Biochemist: The target is the ribonuclease P protein component from Spirochaetaceae: MRKNLTKAEILRSKPEISIVFSSKVVYRTQGLHLRIVENDLGWSRVLFTTPRMFRGAVARNRARRHVREVYRLIKGQLRGHYDMAFVLYPGLYEFSDRFLQVETLLRRAEAIPQS

The starting nanobody, numbered sequentially along its chain, is: QVQLVESGGGLVQPGGSLRLSCVASGFTSSIYAMNWFRQAPGKEREFVAGVIVGYNLTYYADSVKGRFTVSRDDAKNTVYLQMNSLKPEDTGVYYCKRGDSDDMRPLWGQGTQVTVSS

Folding the sequences together gives this model.
Amino acid sequence: MRKNLTKAEILRSKPEISIVFSSKVVYRTQGLHLRIVENDLGWSRVLFTTPRMFRGAVARNRARRHVREVYRLIKGQLRGHYDMAFVLYPGLYEFSDRFLQVETLLRRAEAIPQS
Amino acid sequence: QVQLVESGGGLVQPGGSLRLSCVASGFTSSIYAMNWFRQAPGKEREFVAGVIVGYNLTYYADSVKGRFTVSRDDAKNTVYLQMNSLKPEDTGVYYCKRGDSDDMRPLWGQGTQVTVSS
């Protein structure tokens, strides 16, 4: 049975989301943006969102499913406890593309070990 | 200068096996994806199987799980696709595709033909 994200791991309150999106540092690669801040909770929280220009509910849901799965696979490597917002952009991206997008941004943010 | 070359295709009877190779040259990244795709005549190219090199992570299309295995020989810069229990539905041109975090534009190989026929 795959381990899903718990309710506690989902970033969902407006004030907490606002704090993350107020960060002046944005990590960007083609197809994905990340805003990330440290928190004091003892665990990390994540939001996966799409911009309004990302058309098509099926395509948006596929992108969210892929990035959520990637995050589940990589979250054990996080070096600290963070609040994170991933903004998913449209494109012809397979699972492995989304893996590389997430990995690259977390590595650039120094949130996972350097390779 | 950068290049991907597939080999190992051929004609095989249903139930048979083949091993495809994808040799990479001209690349320097330590973390990248190597994926196998296939295309049957008149159909779109479809994902088959792949690996994230740098992580211990392989993944497969549902139609090939349990029959196909991806492996690597890093000394030879080669990724393999072991195809067992082949079916006529597996017929097509097999392509390897490399994705890198430093260059998000994919690179494709030329393809190798696999024909499963009685």

Structural biologist: All structures and binding effects here are computed, and would need experiments to confirm them.

Biochemist: What does Y32V+L57Y+Y59Q do to the nanobody?

Structural biologist: Predicted affinity falls sharply, and no reliable complex emerges. In the starting design, CDR2 residues L57 and Y59 together cover the target's L73, F95, S96 and F99. Disturbing that largely hydrophobic packing may be costly, but the replacements cannot be judged separately.

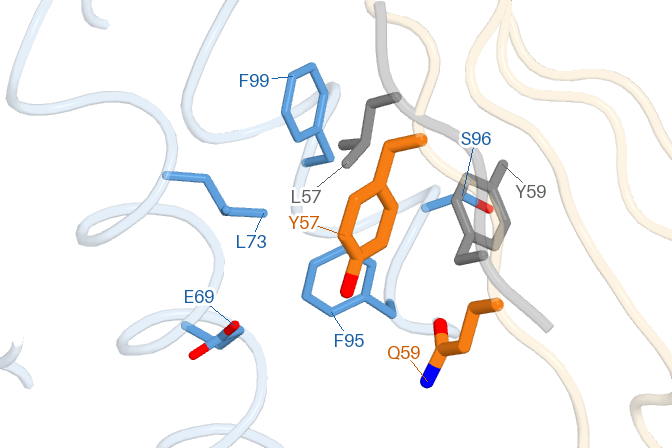
L57Y and Y59Q near target F95 and F99, with old side chains gray, new ones orange and target residues blue. Each close-up shows one of several predicted models, with close polar atoms joined by dashes; the discussion ignores those that don't recur across predictions.

Biochemist: And G99Y+S101N, in CDR3?

Structural biologist: It scores far below the start, again with no trustworthy pose. Binder G99 only grazes target L100, and binder S101 rests against target T104. The larger side chains may not fit.

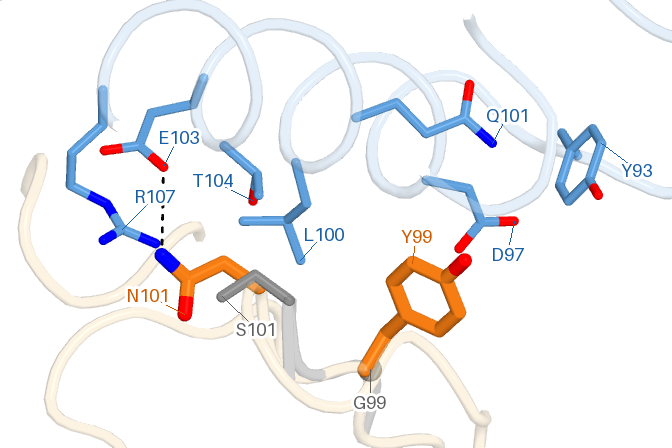
G99Y and S101N near target L100 and T104.

Biochemist: How does N35D+Y55H+L57M compare?

Structural biologist: Predicted affinity falls. Binder D35 keeps the hydrogen bond to target S96 but puts a negative charge near target D97. H55 loses target Q77, and M57 loses target L73. Repulsion and thinner packing may outweigh the gains, which include a salt bridge from binder K97 to target D97.

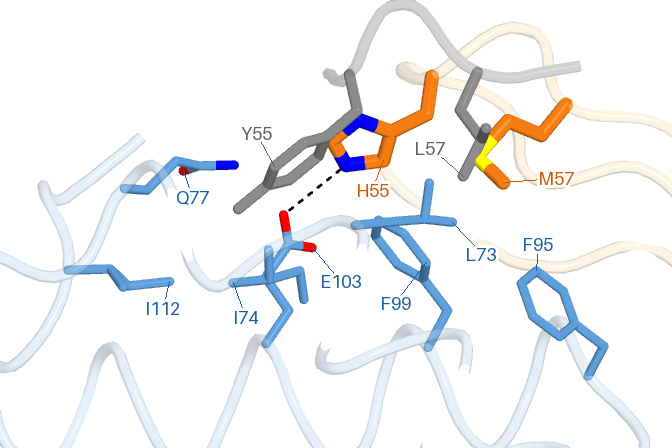
Y55H and L57M near target L73, Q77 and F99.

Biochemist: What about Y55W+G99Q+M104F?

Structural biologist: This variant scores above the start and becomes the best design so far. Binder W55 retains the tyrosine's contacts with target Q77, F99 and E103, including the E103 hydrogen bond, and its larger ring also reaches I74. Binder Q99 packs against target L100, while binder F104 loses the methionine's contact with target Q30. The added packing plausibly helps, though no replacement is tested alone.

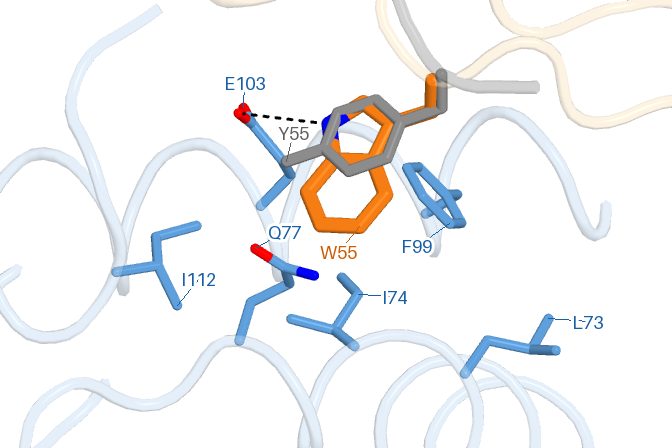
Y55W near target I74, Q77, F99 and E103.

Biochemist: What happens on adding L57V+D103T+R105A?

Structural biologist: Predicted affinity rises, so all three are carried forward. The contacts do not explain why. The shorter binder V57 keeps target F99 but loses L73 and F95, and binder positions 103 and 105 make no stable contact before or after.

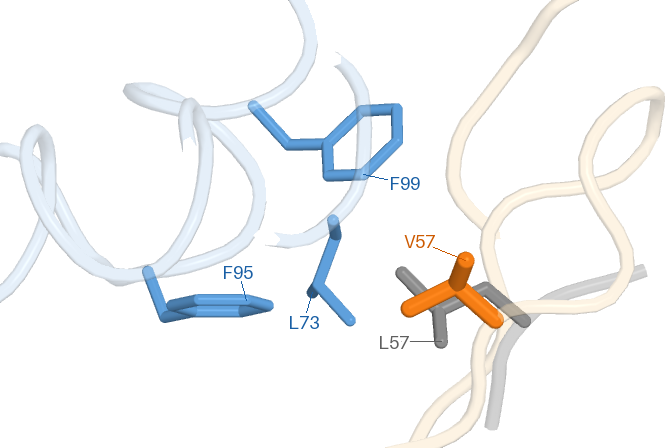
L57V near target L73, F95 and F99.

Biochemist: Where does I31N+N35K+S101Y land?

Structural biologist: Far below the best design so far, despite many new contacts. Binder K35 trades the hydrogen bond to target S96 for a salt bridge with D97. Binder Y101 packs widely and hydrogen-bonds to target T29, D97 and R108. In CDR1, however, N31 loses the isoleucine's packing on target E103 and S115. The losses may matter, but extra contacts evidently do not guarantee a better prediction.

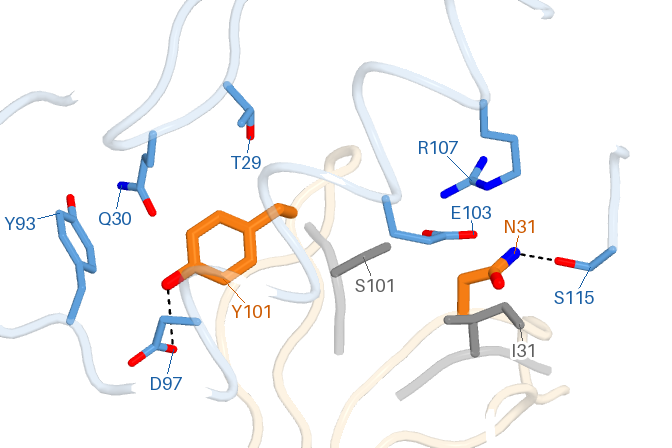
I31N and S101Y near target T29, D97, E103 and S115.

Biochemist: And N35S+I52F+S101G?

Structural biologist: Predicted affinity falls steeply, with no dependable pose. Binder N35 hydrogen-bonds to target S96, and binder I52 sits against S96 and F99. Serine may be too short for that bond, or phenylalanine too bulky for that spot.

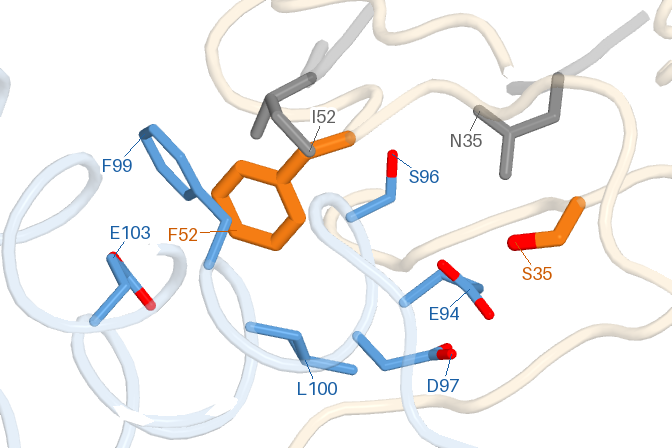
N35S and I52F near target S96 and F99.

Biochemist: What comes of W55Y+Q99L+A105S?

Structural biologist: It scores well below the best design so far. Restoring tyrosine at binder position 55 keeps the hydrogen bond to target E103 but gives up I74 and I112, which tryptophan reaches in that design. Binder L99 and F104 gain contacts without rescuing it. This fits a preference for the larger ring, although position 99 also changes in both comparisons.

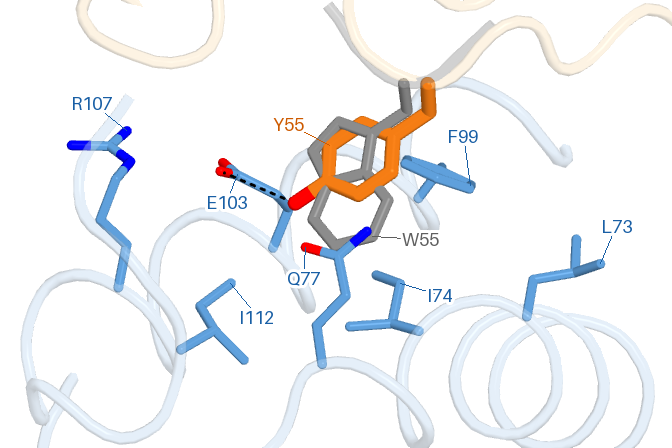
W55Y near target I74, E103 and I112.

Biochemist: How about I31Y+I52F+W55M?

Structural biologist: There is a large fall in predicted affinity, and no credible complex. Three packing residues change together, including binder W55, whose broad ring a flexible methionine is unlikely to replace. Both variants carrying I52F fare badly, but neither isolates it.

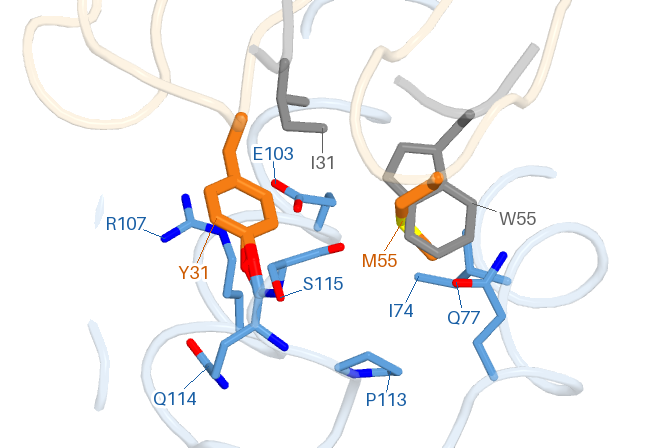
I31Y and W55M near target I74, Q77, E103 and S115.

Biochemist: What does I31P+A33S+T103K give?

Structural biologist: Predicted affinity falls. Binder P31 holds on to target E103 but loses S115, and proline may also constrain CDR1. Binder S33, like the alanine, only brushes target S96 and L100, and binder K103 finds no lasting partner.

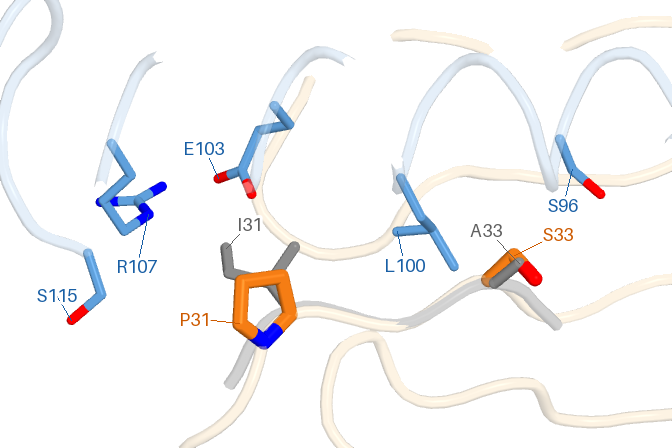
I31P and A33S near target S96, E103 and S115.

Biochemist: And I31T+A33G+K97G?

Structural biologist: That scores far below the best design so far. Binder T31 loses the isoleucine's packing, and G33 loses even the light touch on target S96. Binder position 97 has no steady contact either way, though two new glycines could loosen the loops.

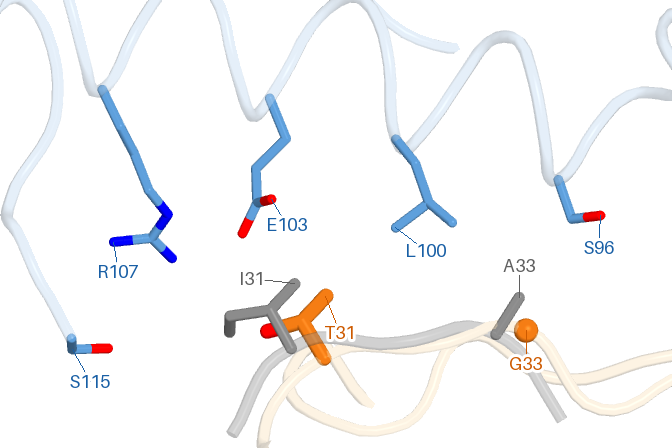
I31T and A33G near target S96, L100 and E103.

Biochemist: What is the result of A33Q+Y59L?

Structural biologist: Predicted affinity falls a long way, and the pose is uncertain. Binder A33 lies just off target S96 and L100, perhaps leaving little room for glutamine. Leucine also removes the binder Y59 ring that lies against target F95 and S96.

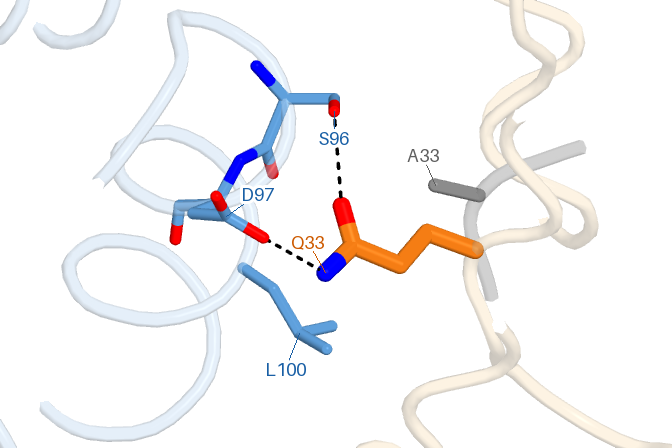
A33Q near target S96, D97 and L100.

Biochemist: How does N35L+D100R+T103Q fare?

Structural biologist: It scores far below the best design so far, with no reliable placement. Leucine cannot form binder N35's side-chain hydrogen bond to target S96. D100R reverses a binder charge at the edge of the interface, and binder T103 has no stable contact to lose. The cause remains open.

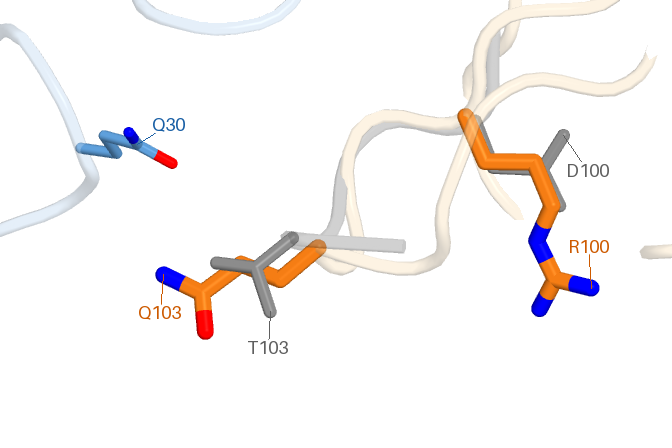
D100R and T103Q, laid onto the earlier design's pose, with target Q30.

Biochemist: What about I31Q+A33V+Y59E?

Structural biologist: Predicted affinity falls heavily, leaving no convincing pose. Binder I31 and Y59 both give way to polar side chains, and glutamate seems a poor partner for target F95. Valine also adds bulk near target S96.

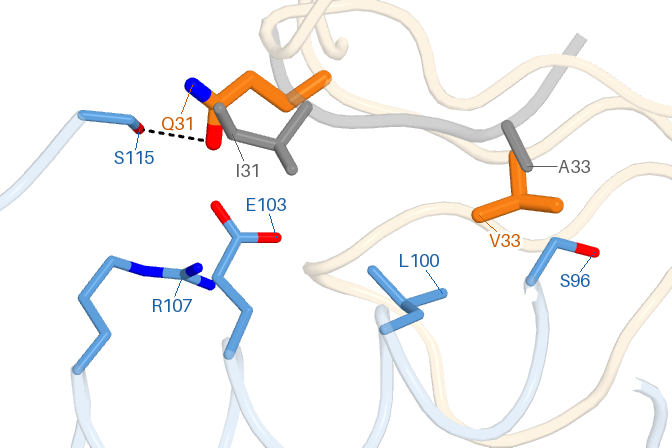
I31Q and A33V near target S96, L100 and E103.

Biochemist: And Y32G+Y59K+S101G?

Structural biologist: The variant scores far below the best design so far. Binder K59 still reaches target F95 but loses S96, while G32 removes a ring that may support CDR1. New contacts, including a backbone hydrogen bond from binder G101 to target T104, apparently do not compensate.

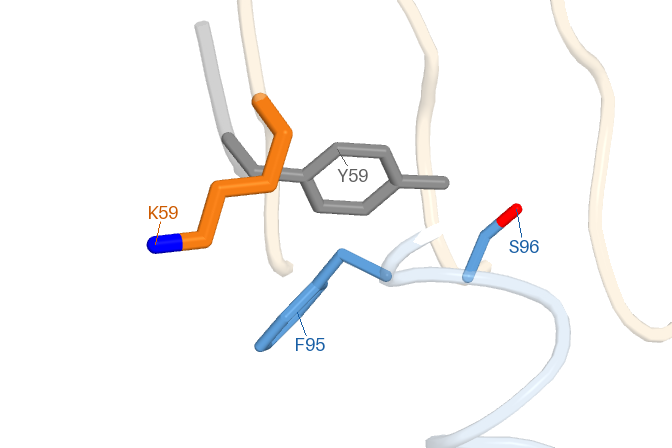
Y59K near target F95 and S96.

Biochemist: What does N56G+P106T do?

Structural biologist: Predicted affinity rises, and both replacements are kept. Neither position contacts the target steadily, before or after. Elsewhere, binder V57 gains target L73 and F95, and binder S101 hydrogen-bonds to target E103 while W55 loses its own bond to it. Adding a glycine and removing a proline may let the loops settle differently.

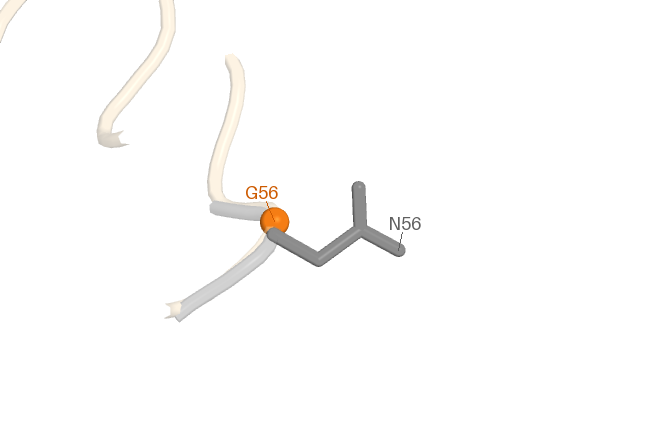
N56G, with no target residue close enough to be drawn.

Biochemist: Which design is best overall?

Structural biologist: That one, which scores far above the start and has a confidently predicted interface. It carries Y55W+N56G+L57V+G99Q+D103T+M104F+R105A+P106T, giving: QVQLVESGGGLVQPGGSLRLSCVASGFTSSIYAMNWFRQAPGKEREFVAGVIVGWGVTYYADSVKGRFTVSRDDAKNTVYLQMNSLKPEDTGVYYCKRQDSDTFATLWGQGTQVTVSS

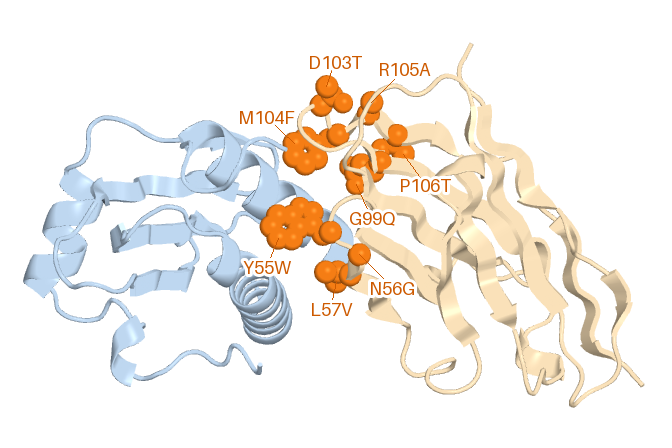
The final complex, with the target pale blue, the binder pale orange and side chains that differ from the start as orange spheres.

Biochemist: So what does this target want from a binder?

Structural biologist: The predictions favor hydrophobic CDR2 side chains on the target's helical face. Binder W55 spreads a large ring over target I74, Q77, F99, E103 and I112. Compact I52 and V57 meet target F99, and aromatic Y59 covers F95 and S96. In CDR1, the favored designs keep I31 against target E103, a small A33, and a neutral N35 hydrogen-bonding to target S96.

CDR3 mixes packing with polar contacts. Binder Q99 lies on target L100, and binder F104 ends up against target T29, Q30, L100, Q101 and T104. Binder S101 hydrogen-bonds to target E103, T104 and R107, while acidic binder D102 forms salt bridges with R107 and R108.

The predictions argue against a smaller side chain at binder position 55, phenylalanine at 52, or replacing I31, A33, N35, Y59 or S101. Since replacements always come in groups, these are tendencies rather than proven single effects. Loop positions that make no contact are also worth varying, as long as that packing is preserved.